The target is a polymerase beta nucleotidyltransferase domain-containing protein from Clostridia.

Target sequence: MVDVAVRSQIEHIAREYAKLISKEMKVEGVYLFGSYVKGDYSEDSDIDIAVISDEFVGDIIEDTFKLMKLRRKVDNRIEPHPIKKNDLNEPFIKEILGKSLRID

Starting nanobody, numbered sequentially along the chain: QVQLQESGGGLVQAGDSLRLSCTTSGSTFGFPGMGWFRQAPGEEREFGASIRVGGRTKYADSVKGRFTISRDNAKNTVYLQMNSLKAEDTAVYYCAASRLSSNLGAGAYAYWGQGTQVTVSS

Folding the sequences together gives this model.
Amino acid sequence: MVDVAVRSQIEHIAREYAKLISKEMKVEGVYLFGSYVKGDYSEDSDIDIAVISDEFVGDIIEDTFKLMKLRRKVDNRIEPHPIKKNDLNEPFIKEILGKSLRID
Amino acid sequence: QVQLQESGGGLVQAGDSLRLSCTTSGSTFGFPGMGWFRQAPGEEREFGASIRVGGRTKYADSVKGRFTISRDNAKNTVYLQMNSLKAEDTAVYYCAASRLSSNLGAGAYAYWGQGTQVTVSS
Repeated sequence: MVDVAVRSQIEHIAREYAKLISKEMKVEGVYLFGSYVKGDYSEDSDIDIAVISDEFVGDIIEDTFKLMKLRRKVDNRIEPHPIKKNDLNEPFIKEILGKSLRID
Repeated sequence: QVQLQESGGGLVQAGDSLRLSCTTSGSTFGFPGMGWFRQAPGEEREFGASIRVGGRTKYADSVKGRFTISRDNAKNTVYLQMNSLKAEDTAVYYCAASRLSSNLGAGAYAYWGQGTQVTVSS
């Protein structure tokens, strides 16, 4: 179960982060998933945010660090997940995004 | 086709150290999350350790302070350094990889190795 006030706060954080990302690159979508959507979060839980863009180079190390530089301006609990559009058809990614909240 | 191959298991004495390796293939750019799980006979598979692309690690309480997970992204390899081994550490150790670097349990890991046996005699 998710506390409405906590959900609203986390959604605000995620939207702020999405705005910063959009200033740096073309974003096809931003999704909140994980414990804050499922309701099993704690004070130490990550804020899992999937970022869809074809501007990612496809090196997961490089793409993730690019997103991590921006989280410092918003909230250090953010765990960014870069995803290229071509990967949206993968069954695991479809499953996770099917249980996610679009925030952009 | 993604494949994970564990190595480094074996039979050791209590108090010894072992280093497990897990090399991934079939992915051009590696995985955002890698982890080690273990399963003792008659028990459910349990989380041991995980590491994210940014270097953040997590450990089960039973191995914290004794086990160290690390990754070499250039070699697509994750390691588990196991020190001060105990008989209770006897298990098949499985490497796991995620398309998303989530803190979720075994269900968040899409790819698994076949396992390597670690046996610790007292």

All structures and binding effects described here come from computational prediction, not from laboratory tests.

## Design 1: P32H+G54S

P32H+G54S is predicted to be strongly affinity-enhancing. In CDR1, Pro32 rested against target Ile60; His32 instead meets target Glu79 and His81 and hydrogen-bonds to the Pro80 backbone, a polar contact proline cannot offer. In CDR2, Gly54 only grazed the target, whereas Ser54 contacts target Met68 and hydrogen-bonds to Glu79. Neither substitution can be credited alone here. Both enter the parent sequence, the best so far and the basis for the next comparison.

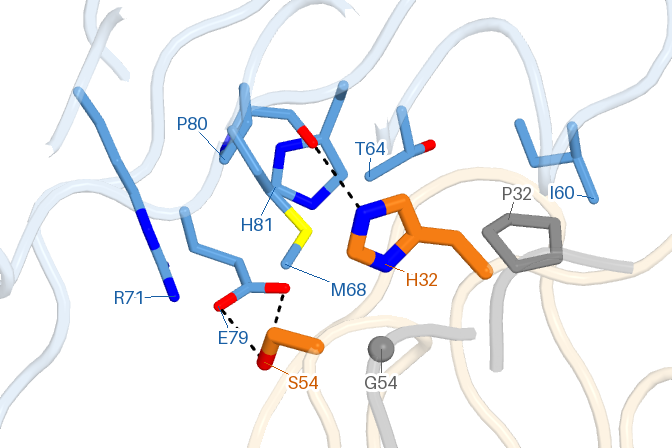
P32H+G54S near target Ile60, Met68, Glu79, Pro80 and His81, with old side chains gray, new ones orange and target residues blue. Throughout, dashed lines are the polar contacts of just the one model drawn; the text counts only contacts that most of the models share.

## Design 2: F29I+R52F

After F29I+R52F, the binder likely binds far more loosely. Phe29 in CDR1 made only glancing contact, but Arg52 in CDR2 formed salt bridges with target Asp46 and Asp48, which phenylalanine cannot do. Lost charge pairing is a plausible cause, though the complex is too uncertain to inspect. Neither substitution is kept.

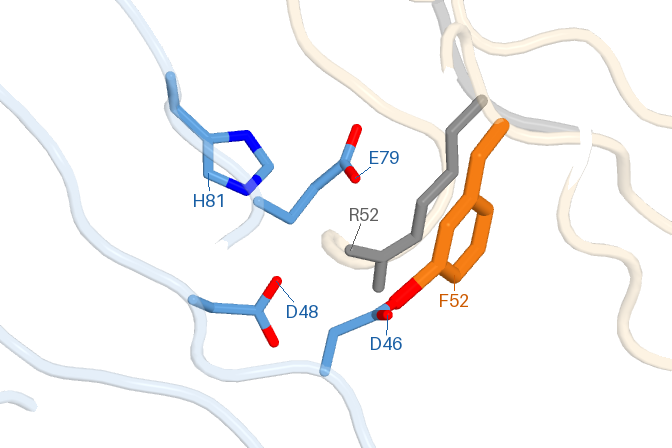
R52F beside target Asp46, Asp48 and Glu79.

## Design 3: N103D

The binder bearing N103D is expected to engage the target about as tightly as the parent sequence does. This CDR3 residue brushes target Asp46 as asparagine, and target Ser35, Lys38 and Ser45 as aspartate. The new charge finds no firm partner, and Asn103 stays.

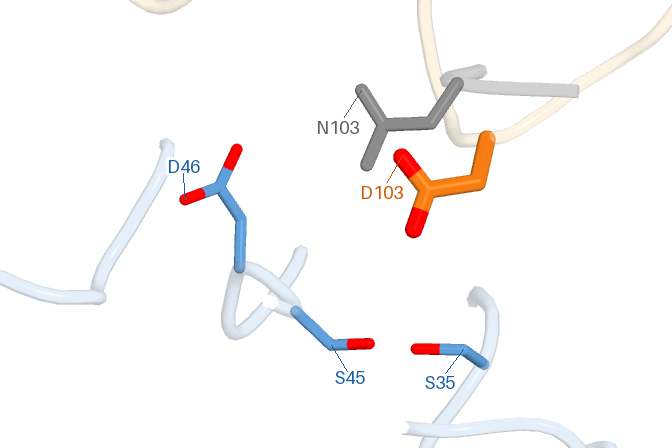
N103D near target Ser35, Ser45 and Asp46.

## Design 4: R52L

R52L weakens predicted binding. Leucine still touches target Glu79 but gives up arginine's salt bridges to Asp46 and Asp48. With nothing else substituted, this suggests that the acidic patch needs a positive partner, and Arg52 remains.

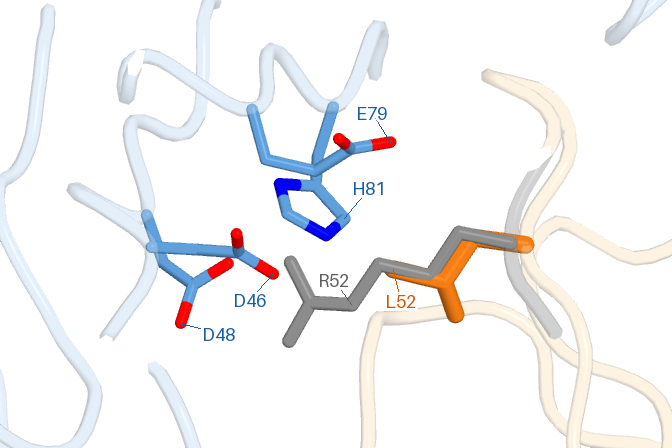
R52L facing target Asp46, Asp48 and Glu79.

## Design 5: H32Y

Against the target, H32Y makes for a worse binder in the prediction. Tyrosine preserves histidine's hydrogen bond to the target Pro80 backbone, adds one to Glu79, and reaches Ile60 and Thr64. These contacts do not explain the loss, a reminder that touching more need not mean fitting better. His32 stays.

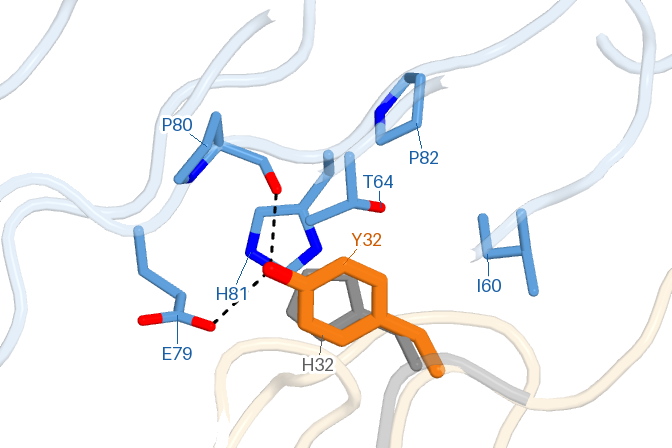
H32Y among target Ile60, Thr64, Glu79, Pro80 and His81.

## Design 6: S54I+L100F

S54I+L100F is predicted to be strongly affinity-reducing. Ile54 contacts target Thr64 and Met68 but lacks serine's hydrogen bond to Glu79. In CDR3, Leu100 lay against target His81, Ile83, Ile93 and Ile96, and phenylalanine extends to Phe33 and Phe92 as well. Meanwhile, binder His32 loses its bond to target Pro80, and binder Arg52 shifts its salt bridging from target Asp48 to Glu79. The added bulk may displace the loops, and both substitutions are dropped.

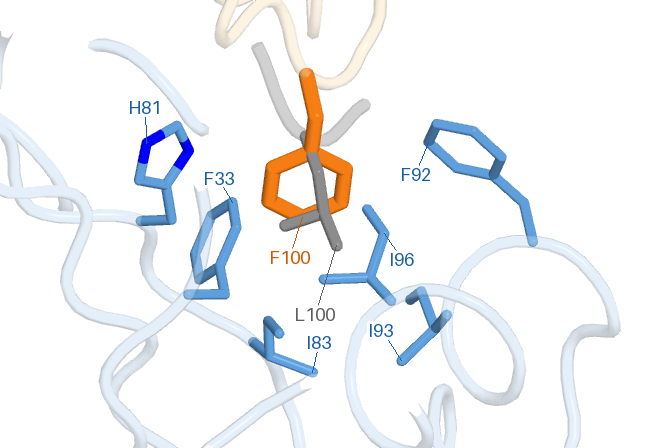
L100F among target Phe33, Ile83, Phe92, Ile93 and Ile96.

## Design 7: S54P+L100Q

After S54P+L100Q, the binder likely binds much more loosely. No reliable binding geometry emerges. Proline removes the Ser54 hydroxyl and constrains the CDR2 backbone, while glutamine brings a polar amide to Leu100's largely hydrophobic site. Either could be responsible, and the parent sequence is unchanged.

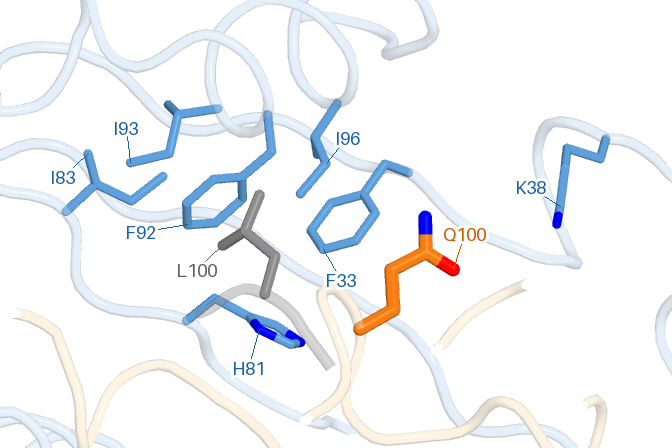
L100Q near target His81, Ile83, Ile93 and Ile96.

## Design 8: S54I

The binder bearing S54I is expected to engage the target less tightly than the parent sequence does. Isoleucine trades serine's contacts with target Met68 and Glu79 for Thr64 and Phe65. Binder His32 again loses its bond to target Pro80, hinting that bulk at position 54 disturbs the wider fit. The loss is smaller than in design 6, so L100F probably added to that one. Ser54 stays.

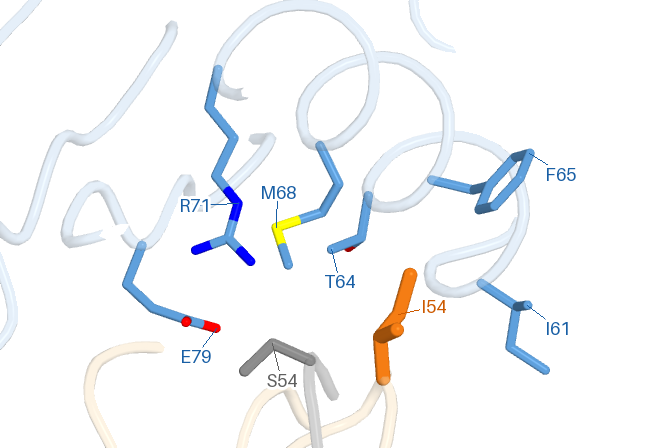
S54I beside target Thr64, Phe65, Met68 and Glu79.

## Design 9: G30E+R52Q

G30E+R52Q greatly weakens predicted binding, and the binder's placement becomes uncertain. Gly30 in CDR1 only skimmed target Ile60, so glutamate adds bulk and charge near a hydrophobic residue. Gln52 is polar but cannot replace arginine's salt bridges to target Asp46 and Asp48. That fits the other replacements of Arg52, although G30E may share responsibility. Neither is retained.

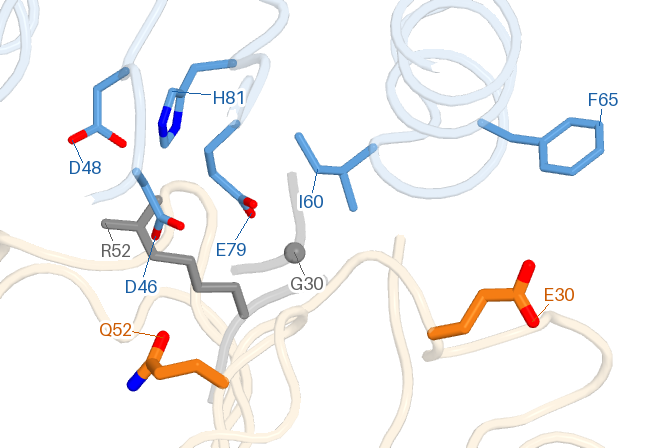
G30E+R52Q near target Asp46, Asp48, Ile60 and Glu79.

## Design 10: F29R+A110Q

Against the target, F29R+A110Q makes for a better binder in the prediction. Where Phe29 hardly reached the surface, Arg29 lies against target Ile60, shares a backbone-to-backbone hydrogen bond with it, and forms salt bridges with Asp87 and Glu90. Gln110 in CDR3 contacts target Phe92, as alanine did. Binder His32 and Arg99 also gain contact with target Ile60. The contacts point toward Arg29, but its effect is not isolated. Both substitutions join the parent sequence.

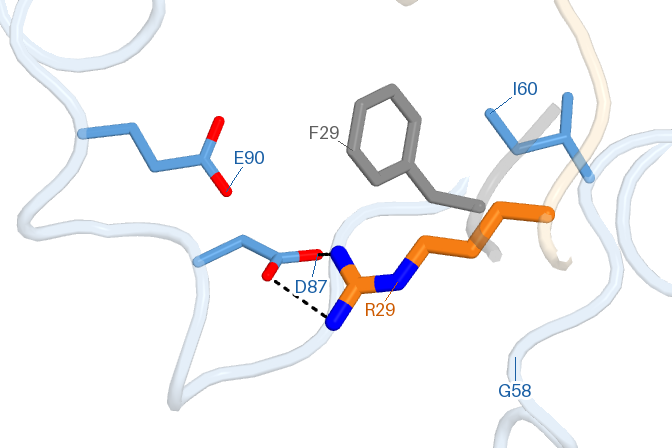
F29R with target Ile60, Asp87 and Glu90.

## Design 11: G30M+V53T

G30M+V53T is predicted to be strongly affinity-reducing. Met30 grazes target Ile60 much as glycine did. In CDR2, Val53 sat against a target helix at Ile61, Thr64 and Phe65; threonine loses Phe65, and binder Arg52 loses close packing with target Asp46. A hydroxyl may suit this largely nonpolar face poorly, though losing glycine's flexibility could also matter. Both substitutions are discarded.

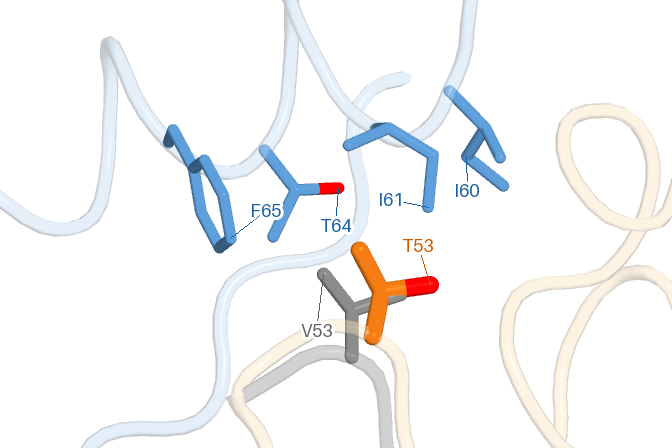
V53T against target Ile61, Thr64 and Phe65.

## Design 12: H32N+S98L

After H32N+S98L, the binder likely binds far more loosely. Asn32 hydrogen-bonds to target Glu79 and still touches His81, but gives up histidine's contacts with Ile60, Thr64 and the Pro80 backbone. In CDR3, Ser98 lightly touched target Phe92, while leucine finds no lasting contact. Asparagine may be too small to span its site, though the effects cannot be separated. The parent sequence stands.

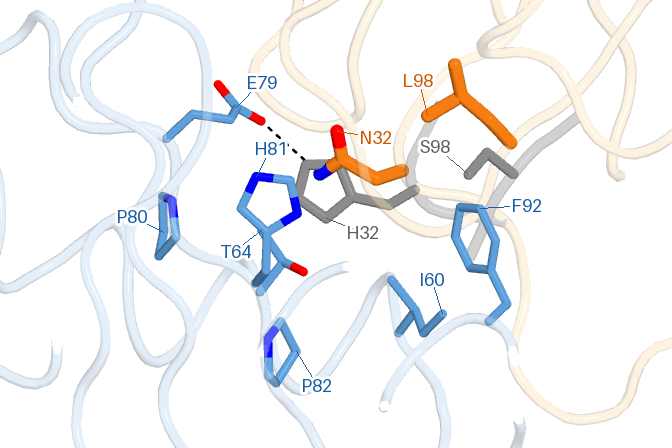
H32N+S98L near target Ile60, Glu79, Pro80, His81 and Phe92.

## Design 13: G107D

The binder bearing G107D is expected to engage the target about as tightly as the parent sequence does. Glycine and aspartate alike make only marginal contact with target Phe92, suggesting that this CDR3 position is peripheral. Gly107 stays.

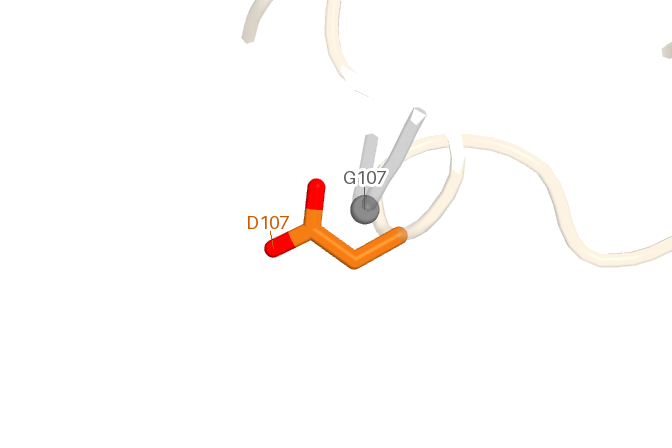
G107D, with no target residue close enough to be drawn.

## Design 14: S54G

S54G leaves predicted binding essentially unchanged. Glycine gives up serine's hydrogen bond to target Glu79 and its packing against Met68. That bond therefore seems dispensable, and the trouble with Ile54 was more likely its bulk. By inference, P32H supplied most of the gain in design 1. Ser54 is retained.

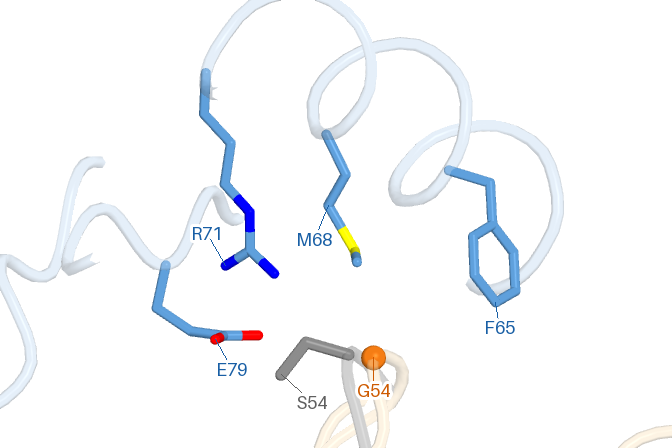
S54G near target Phe65, Met68 and Glu79.

## Design 15: R29L+H32Y

Against the target, R29L+H32Y makes for a much worse binder in the prediction. Neither new residue holds a stable contact, so Arg29's salt bridges to target Asp87 and Glu90 vanish along with His32's bond to the Pro80 backbone. Binder Val53 also leaves target Ile61 and Phe65. H32Y alone cost less in an earlier parent sequence, which suggests that Arg29 helps anchor CDR1. Neither substitution is kept.

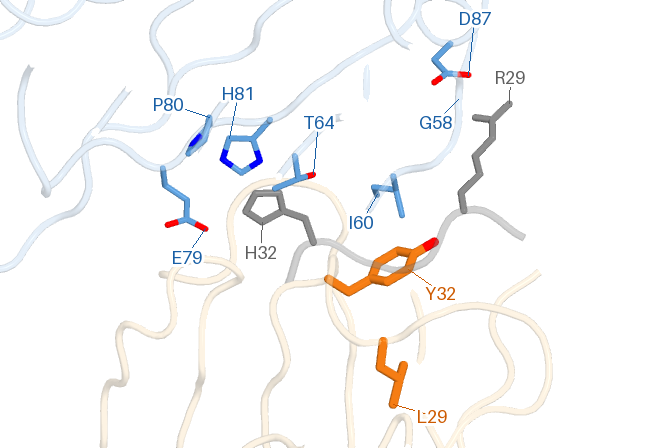
R29L+H32Y near target Ile60, Glu79, Pro80, His81 and Asp87.

## Design 16: R99V

R99V is predicted to be affinity-enhancing. In CDR3, Arg99 touched target Ile60 and formed salt bridges with Asp87 and Glu90. Valine gives up the charge pairing but nestles against Ile60 and Ile93, and binder Ser98 settles onto target Phe92. Since binder Arg29 already pairs with the same acids, another arginine may be less useful than compact hydrophobic packing. Val99 enters the parent sequence.

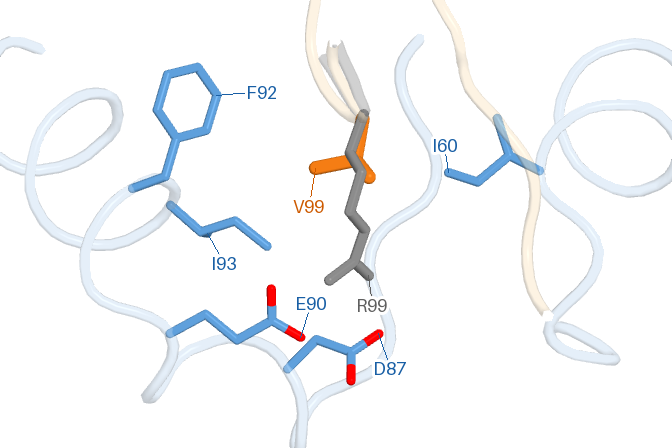
R99V among target Ile60, Asp87, Glu90 and Ile93.

## Design 17: V53S+S54R

After V53S+S54R, the binder likely binds much more loosely. Ser53 hydrogen-bonds to target Thr64 but abandons valine's contacts with Ile61 and Phe65. Arg54 gains salt bridges to target Asp46 and Glu79, yet sits near the like charge of target Arg71. Binder His32 and Arg56 lose their hydrogen bonds to the target backbone. Lost packing, crowding and repulsion may all contribute, and neither substitution is kept.

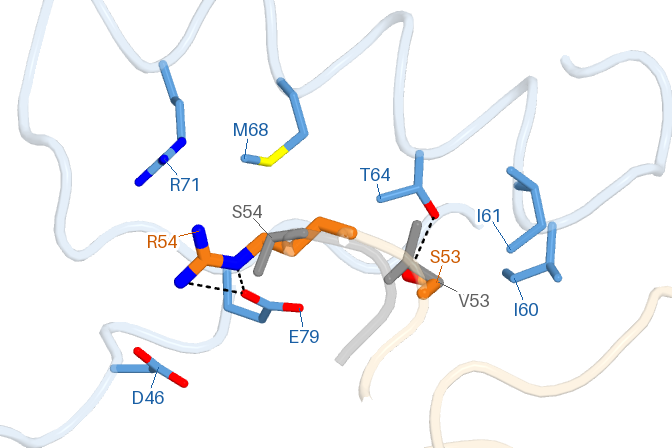
V53S+S54R near target Asp46, Ile61, Thr64, Arg71 and Glu79.

## What the target favors

The best design overall is design 16, carrying F29R+P32H+G54S+R99V+A110Q. Its interface is modelled with confidence, and it is predicted to bind far better than the starting nanobody.

Final sequence: QVQLQESGGGLVQAGDSLRLSCTTSGSTRGFHGMGWFRQAPGEEREFGASIRVSGRTKYADSVKGRFTISRDNAKNTVYLQMNSLKAEDTAVYYCAASVLSSNLGAGAYQYWGQGTQVTVSS

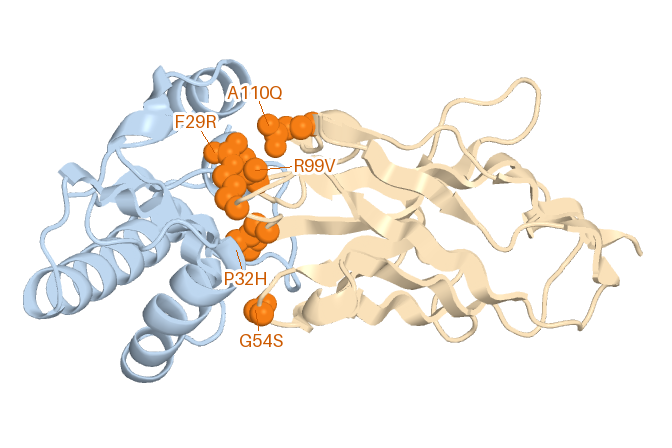
The whole final complex, with the target pale blue, the binder pale orange and side chains that differ from the start as orange spheres.

The predictions favor positive charge at the target's acidic patches: binder Arg52 facing Asp46 and Asp48, and binder Arg29 facing Asp87 and Glu90. Binder Arg56 also pairs with target Asp46 and Glu79, although it is never varied. Along the target strand from Glu79 to His81, histidine at binder position 32 fares best of the residues tried.

The nonpolar surfaces appear to prefer modest aliphatic side chains: binder Val53 against target Ile61 and Phe65, Val99 against Ile60 and Ile93, and Leu100 against Ile83, Ile93 and Ile96. The evidence for positions 53 and 100 comes only from paired substitutions. Binder position 54 is best kept small, as serine or glycine, while positions 103 and 107 accept aspartate without benefit.

The predictions argue against neutralizing binder positions 29 or 52, enlarging 32, 54 or 100, and placing polar groups at 53 or 100. Extra contacts seem worthwhile only when the rest of the interface stays in place.